The target is a HIRAN domain-containing protein from Mobiluncus, possibly just one domain of it, and the starting design is a minibinder of 78 residues. Every statement here about binding comes from a computed assessment of a modelled interface, so neither structures nor outcomes are measurements.

Target sequence: MGFMKKLGKAIEKAAKEAEKQSKQNAKQNARLEMEANPEAFTIAGASYRQSAFRQFAKESGCDRSGKRIRVKVVLMPEPDNPKDPDAIAVFTPRMQQLGYIPADMTAYIHAKIPPINRKQTWKITATAELYWWKNLYLVNIWS

Starting binder sequence: SSLLDTARELVEKLEEAGFDDASDEEKQELVDKAAIEIAVSNPDIGWLFVMLTTDDDGNYQIVVTDPEDGSVVTVTFS

Computed backbone of the complex, before any changes:
């Protein structure tokens, strides 16, 4: 068996393994999306941070009519949080804290992060809606 | 625009900001700032994950991910 036949078989095997891995990754993605794909959720702890919300509303043109304004927010995992190492804080683009991802939604967000085995602080941007509801500003994040 | 276009814009912003000459701590700050600026300026980007890491040889990598379709663009600096 010549060198070119051995090389051709090795290339074919590598291509098959890459395709198998890609299909497995796509199936994993679809499963995670089905398990944790709510239409939208409201961030927690907004009531304690309304001064940051008022500044964000001013910068974003959000009034008190209840009209929803599309905004960007920054999600930052808190792995050193002693009460909840899965906690994810939510900030404005100017890094003022607005609240937290609800505890029952943190697994969904963590599942979106690529599995990289290094200790790093992550920042994730997401599109959200800012609005006034009754007596406070709130932010909803779409999944 | 595509995830590749987003990664290209990110790399251009980092080069303009002096990423190559920055300290390790400054490199992370530059990446975070550039990623936020790109997300804010591009309303069509829903979710954007940007990560600074190193490969097994110690080269810096920028990993850009679109979690909706699972696509990943990795840029390695050598």

The binder meets the target with its second helix, its first strand and the loop between them. On the helix, Asp32 forms a salt bridge with target Lys123, while Ile36, Ala39 and Val40 cover target Val74, Pro93, Thr125 and Lys72. The backbones of binder Gly46 and Leu48 pair with target Thr127 and Thr125. Between them, Trp47 lies among target Leu75, Ile109, Lys112, Ile124, Ala126 and Ile141. Binder Phe49 rests against target Pro114 and Ile124, and Pro67 against target Lys112. Each variant is made from the best design so far, the incumbent, and compared with it.

What happens with aspartate in place of Ile45 and tyrosine in place of Leu48? The variant ranks worse. The original residues, in the loop and first strand, make backbone hydrogen bonds to target Lys72, Thr127 and Thr125. The variant cannot be placed reliably on the target, so its contacts offer no explanation, and neither substitution is kept.

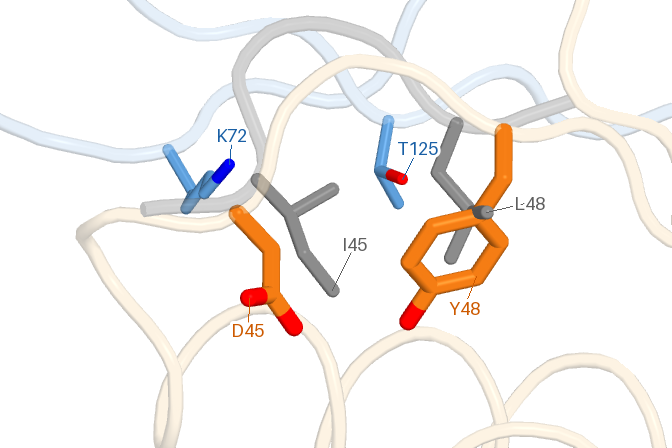
Aspartate in place of Ile45 and tyrosine in place of Leu48 near target Lys72 and Thr125, with old side chains gray, new ones orange and target residues blue. In every panel, a dashed line is a polar contact in that particular model; the text counts only contacts that most of the models share.

How about alanine in place of Pro43, with asparagine in place of Thr54? Predicted affinity is essentially unchanged. In the loop, Pro43 only grazes target Arg70 and Lys72, whereas alanine makes a backbone hydrogen bond to Arg70. Strand position 54 has no lasting target contact either way. An extra hydrogen bond evidently need not help, and the incumbent stays.

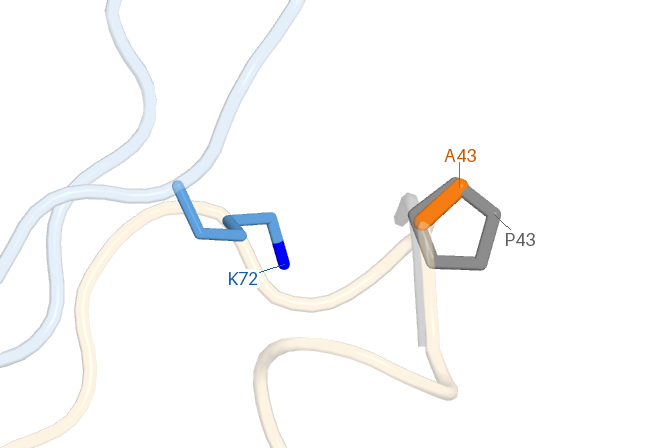
Alanine in place of Pro43, near target Lys72.

What does asparagine in place of Gly46 do? It gives a far better predicted binder, which becomes the incumbent. Glycine can reach target Thr127 only through its backbone. Asparagine preserves that pairing and adds a side chain that lies against the threonine and hydrogen-bonds to it, a plausible source of the gain. The pose shifts, bringing binder Phe49 against target Asn117, while binder Ala39 and Trp47 lose hydrogen bonds to target Lys72 and Trp142, respectively.

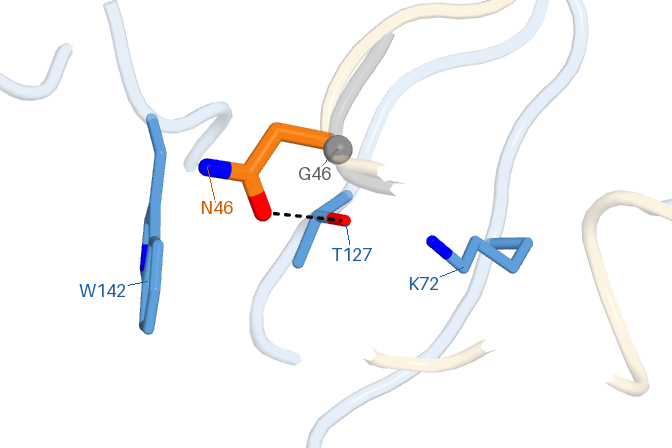
Asparagine in place of Gly46, with target Lys72, Thr127 and Trp142.

What follows from glutamate in place of Val40? Predicted affinity decreases sharply, and the valine stays. Both side chains reach from the second helix to target Lys72 and Pro93, so the contacts do not explain the drop. An acid beside a lysine may look attractive, but no salt bridge appears.

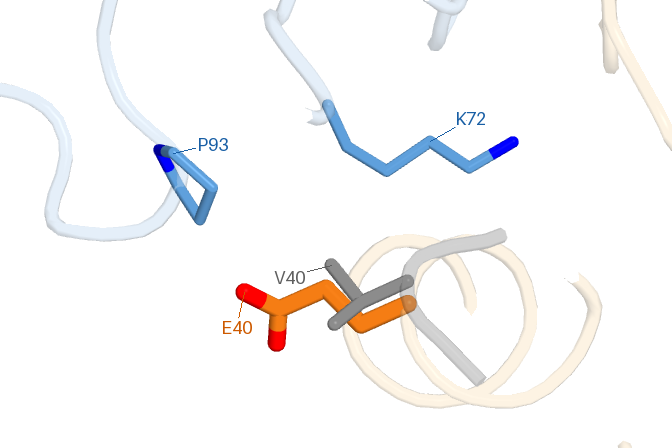
Glutamate in place of Val40, with target Lys72 and Pro93.

Does asparagine in place of Glu68 matter? It does: the variant ranks worse and is dropped. The loop glutamate has no persistent target contact, and asparagine merely brushes target Lys112. Removing a negative charge near that lysine may weaken a longer-range attraction, though the contacts cannot show this.

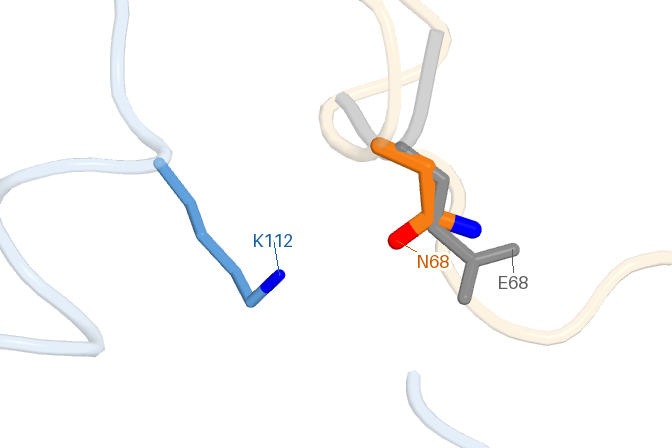
Asparagine in place of Glu68, near target Lys112.

What of glutamate in place of Asp32 and threonine in place of Asn42? The pair is expected to reduce affinity and is not kept. The longer acid on the helix retains the salt bridge to target Lys123 but no longer nestles against it. In the loop, threonine turns a glancing contact with target Lys72 into a backbone hydrogen bond. The pose moves and binder Phe49 leaves target Asn117; either substitution could be responsible.

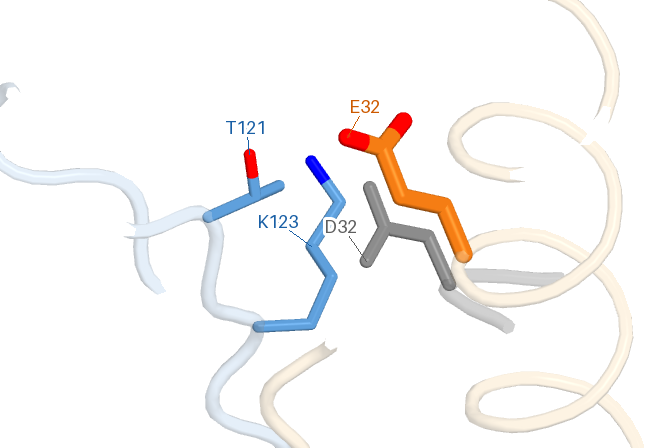
Glutamate in place of Asp32, with target Thr121 and Lys123.

How does tyrosine in place of Trp47 fare? It makes a much poorer predicted binder, so tryptophan remains. Tyrosine still meets target Lys112, Ile124 and Ala126 and hydrogen-bonds to the backbone of Trp142, but it loses Leu75, Ile109 and Ile141. Its single ring probably cannot fill this hydrophobic pocket. Binder Asn46 and Leu48 also lose hydrogen bonds to the target strand, and a new contact between binder Thr65 and target Pro114 does not compensate.

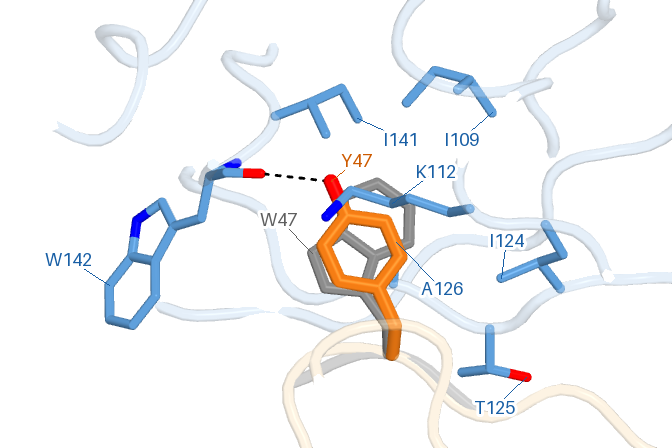
Tyrosine in place of Trp47, the old binder laid onto the new pose, with target residues including Ile109, Ile124, Ile141 and Trp142.

What comes of aspartate in place of Glu12, valine in place of Ile36 and tyrosine in place of Pro67? Together they rank far worse and are discarded. Position 12, on the first helix, stays clear of the target. The shorter valine keeps target Pro93 but loses Val74. Tyrosine spreads from the loop over target Lys112, Ile113, Pro114 and Ile124 and hydrogen-bonds to the Lys112 backbone, yet the pose shifts and binder Leu48 loses its bond to target Thr125. Added contact in one place may come at a cost elsewhere.

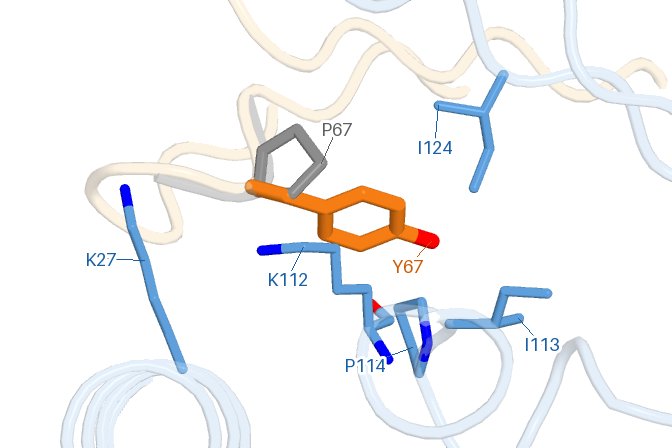
Tyrosine in place of Pro67, the old binder laid onto the new pose, with target Lys27, Lys112, Ile113, Pro114 and Ile124.

Where do valine in place of Ile36, leucine in place of Ala39 and methionine in place of Phe49 lead? Predicted affinity falls steeply, and the incumbent stands. The original helix residues cover target Val74, Pro93 and Thr125, while Phe49 spans Ile113, Pro114, Asn117, Trp122 and Ile124 on the target. No dependable arrangement emerges for the variant, so the cause cannot be singled out.

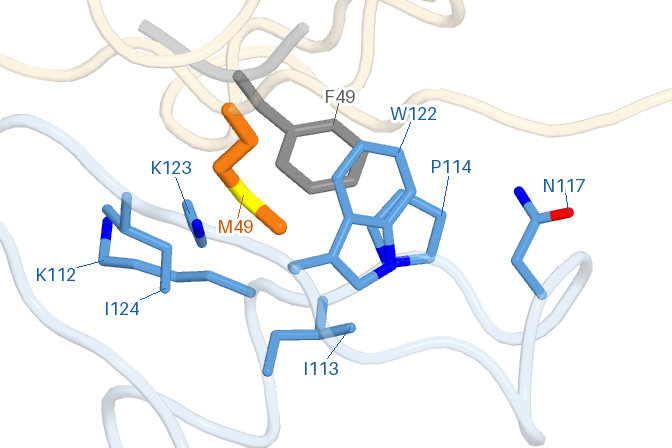
Methionine in place of Phe49, with target residues including Ile113, Pro114, Asn117, Trp122 and Ile124.

What about glutamine in place of Ala39 with glutamate in place of Asn42? This is a far poorer predicted binder and is set aside. Ala39 sits against target Thr125, and Asn42 skims target Lys72. The variant's position on the target is uncertain, so crowding by the longer glutamine is only a possibility.

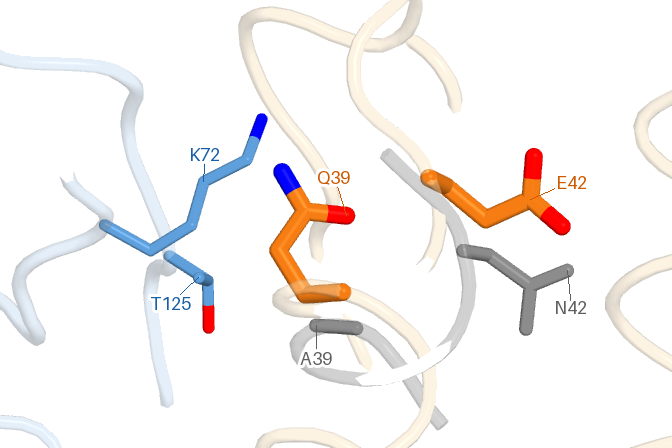
Glutamine in place of Ala39 and glutamate in place of Asn42, with target Lys72 and Thr125.

What is the effect of leucine in place of Ala39, histidine in place of Asn46 and glycine in place of Pro67? The combination is expected to reduce affinity greatly and is rejected. Leucine reaches target Lys72 as well as Thr125. Histidine keeps the backbone pairing with target Thr127 but trades the side-chain hydrogen bond for contact with Trp142, and glycine hardly reaches target Lys112. In the shifted pose, binder Val50 pairs with the backbone of target Lys123, but binder Ile36 loses target Val74, and Val40 loses Lys72 and Pro93. The bulkier leucine may be prying the helix away, although it is not tested alone.

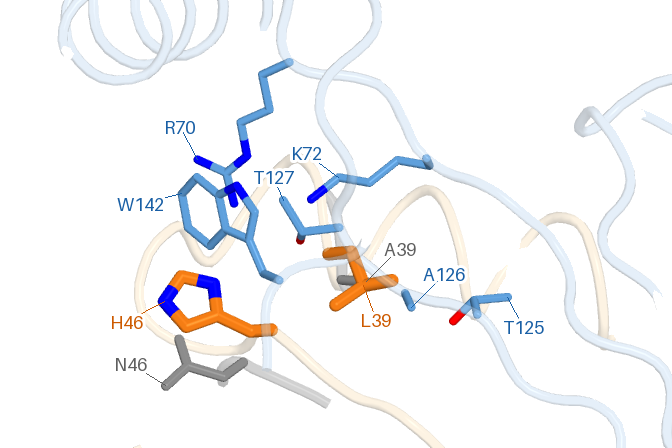
Histidine in place of Asn46 and leucine in place of Ala39, the old binder laid onto the new pose, with target residues including Lys72, Thr125, Thr127 and Trp142.

How does arginine in place of Ala39 do on its own? It ranks far worse, and alanine stays. The snug contact with target Thr125 gives way to a complex that cannot be modelled with confidence. A long, positive side chain plausibly suits neither the limited room nor the nearby target Lys72.

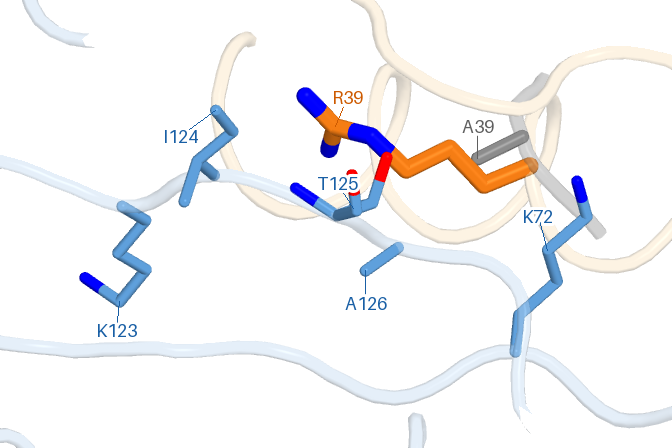
Arginine in place of Ala39, the variant laid onto the earlier design's pose, with target Lys72 and Lys123 through Ala126.

And glycine in place of Ala39? Predicted affinity decreases, leaving the incumbent unchanged. Without the methyl group, the residue makes only faint contact with target Lys72 and Thr125. Binder Ala35 and Ile36 gain target Lys123, but binder Leu48 loses its hydrogen bond to Thr125, and Phe49 leaves target Pro114 and Asn117. Alanine seems to fill a small space, and it also favors a helix more than glycine does.

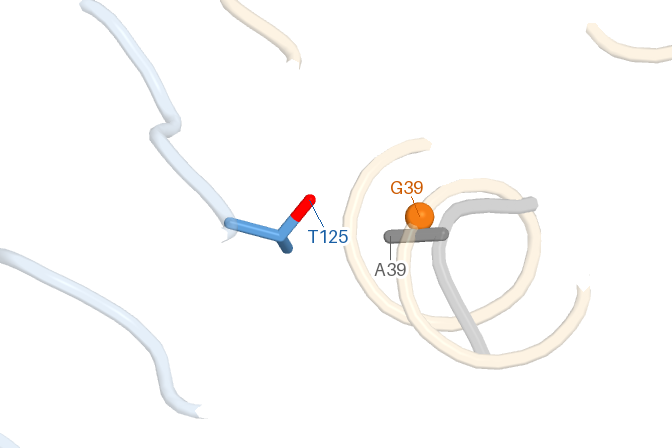
Glycine in place of Ala39, the old binder laid onto the new pose, with target Thr125.

What results from tyrosine in place of Ala34 and leucine in place of Pro67? The pair is expected to enhance affinity and becomes the incumbent. Helix position 34 has no sustained target contact before or after. Leucine keeps proline's contact with target Lys112, adds a backbone hydrogen bond to it and reaches the hydrophobic Ile124. As the pose adjusts, binder Asn46 and Trp47 gain hydrogen bonds to target Arg70 and Trp142, while binder Leu48 loses its bond to Thr125 and Phe49 leaves Ile124. The contacts point toward leucine, but no variant isolates it.

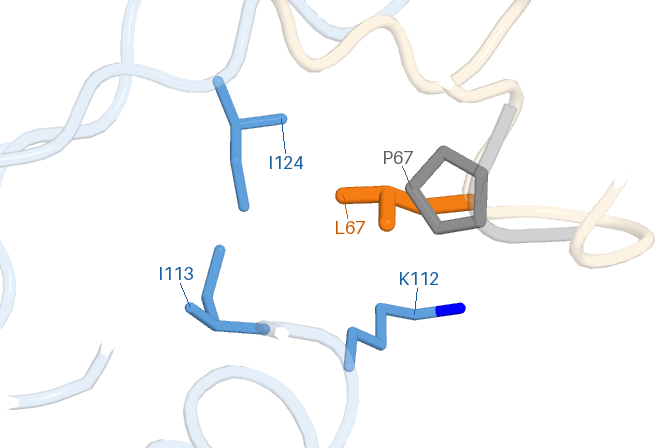
Leucine in place of Pro67, with target Lys112, Ile113 and Ile124.

What happens with valine in place of Leu48 and methionine in place of Leu67? The variant ranks much worse and is not adopted. Valine pairs with the backbone of target Thr125. Methionine adds target Ile113 but gives up the hydrogen bond to Lys112. Binder Asn46 loses target Arg70 and its backbone pairing with Thr127, though it bonds to that residue another way, and binder Trp47 now pairs with Thr125. This rearrangement along the strand may be the cost of two seemingly mild substitutions.

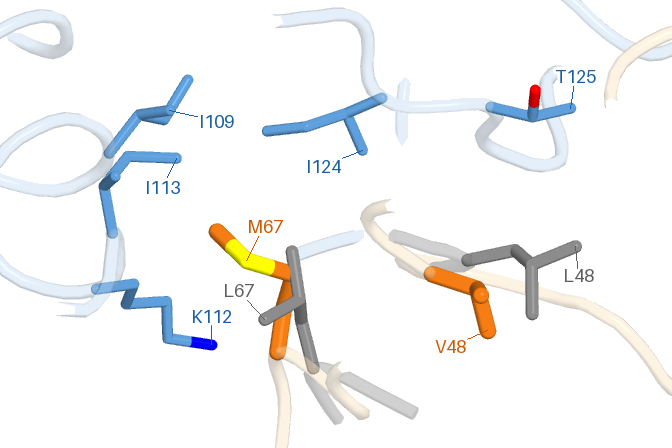
Methionine in place of Leu67 and valine in place of Leu48, with target Ile109, Lys112, Ile113, Ile124 and Thr125.

How do alanine in place of Glu16, glutamate in place of Val40 and methionine in place of Phe49 fare together? They make a better predicted binder, and all are carried forward. Position 16, on the first helix, is away from the interface, and glutamate meets target Lys72 and Pro93 as valine does. Methionine keeps target Pro114 and Asn117 but loses Ile113, while binder Met51 gains target Gln120 and Trp122, perhaps because its flexible new neighbor lets the strand settle. Binder Asn42, Asn46 and Leu67 lose hydrogen bonds to target Lys72, Arg70 and Lys112, respectively. Glu40 alone ranked far worse earlier, so either its effect depends on context or the other substitutions outweigh it.

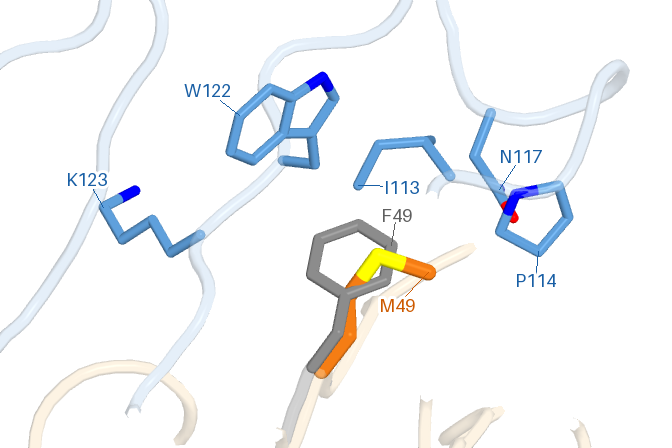
Methionine in place of Phe49, the old binder laid onto the new pose, with target Ile113, Pro114, Asn117, Trp122 and Lys123.

What do aspartate in place of Ala39 and phenylalanine in place of Met51 bring? Predicted affinity decreases greatly, and neither is kept. Aspartate retains target Thr125 and forms a salt bridge with Lys72, while phenylalanine keeps target Gln120 but loses Trp122. The salt bridge may not repay the burial of a charge in a tight spot, or the rigid ring may fit less well than methionine.

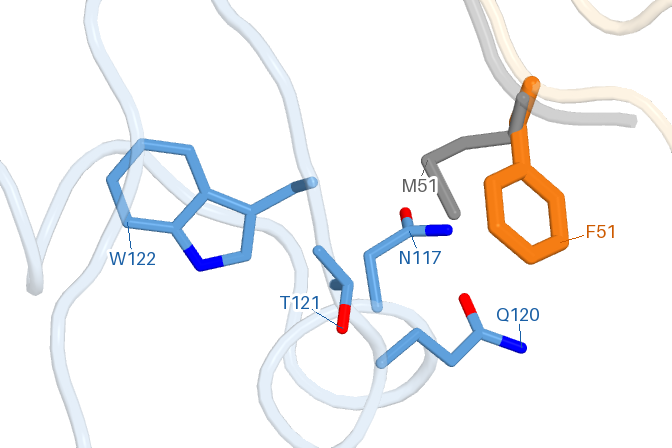
Phenylalanine in place of Met51, with target Asn117, Gln120, Thr121 and Trp122.

The best design overall carries Ala16, Tyr34, Glu40, Asn46, Met49 and Leu67. It ranks far better than the start, and its interface is predicted with confidence.

Final binder sequence: SSLLDTARELVEKLEAAGFDDASDEEKQELVDKYAIEIAESNPDINWLMVMLTTDDDGNYQIVVTDLEDGSVVTVTFS

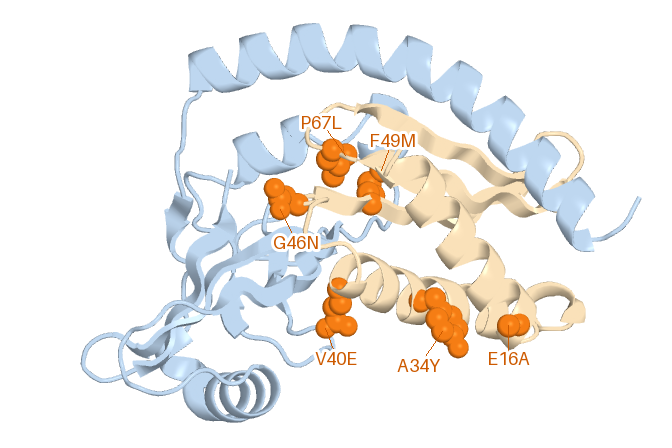
The whole final complex, with the target pale blue, the binder pale orange and the side chains that differ from the start as orange spheres.

The predictions favor a binder that pairs its backbone with target Thr125 and Thr127 and anchors Trp47 in the pocket lined by target Leu75, Ile109, Ile124 and Ile141. At binder position 46 they favor asparagine, whose hydrogen bond to target Thr127 accompanies the clearest gain from a single substitution. On the helix, the favored pattern is Asp32 against target Lys123, Ile36 over target Val74 and Pro93, and a small alanine at 39 against target Thr125. With less certainty, since they arrived in combinations, the predictions support leucine at 67 beside target Ile124 and methionine at 49 by target Pro114 and Asn117, with the original Met51 reaching target Gln120 and Trp122. They argue against shrinking the ring at 47, removing the charge at 68, introducing Glu40 by itself, or replacing Ala39 with anything larger or smaller. Extra contacts, even a salt bridge, do not by themselves make a better predicted binder.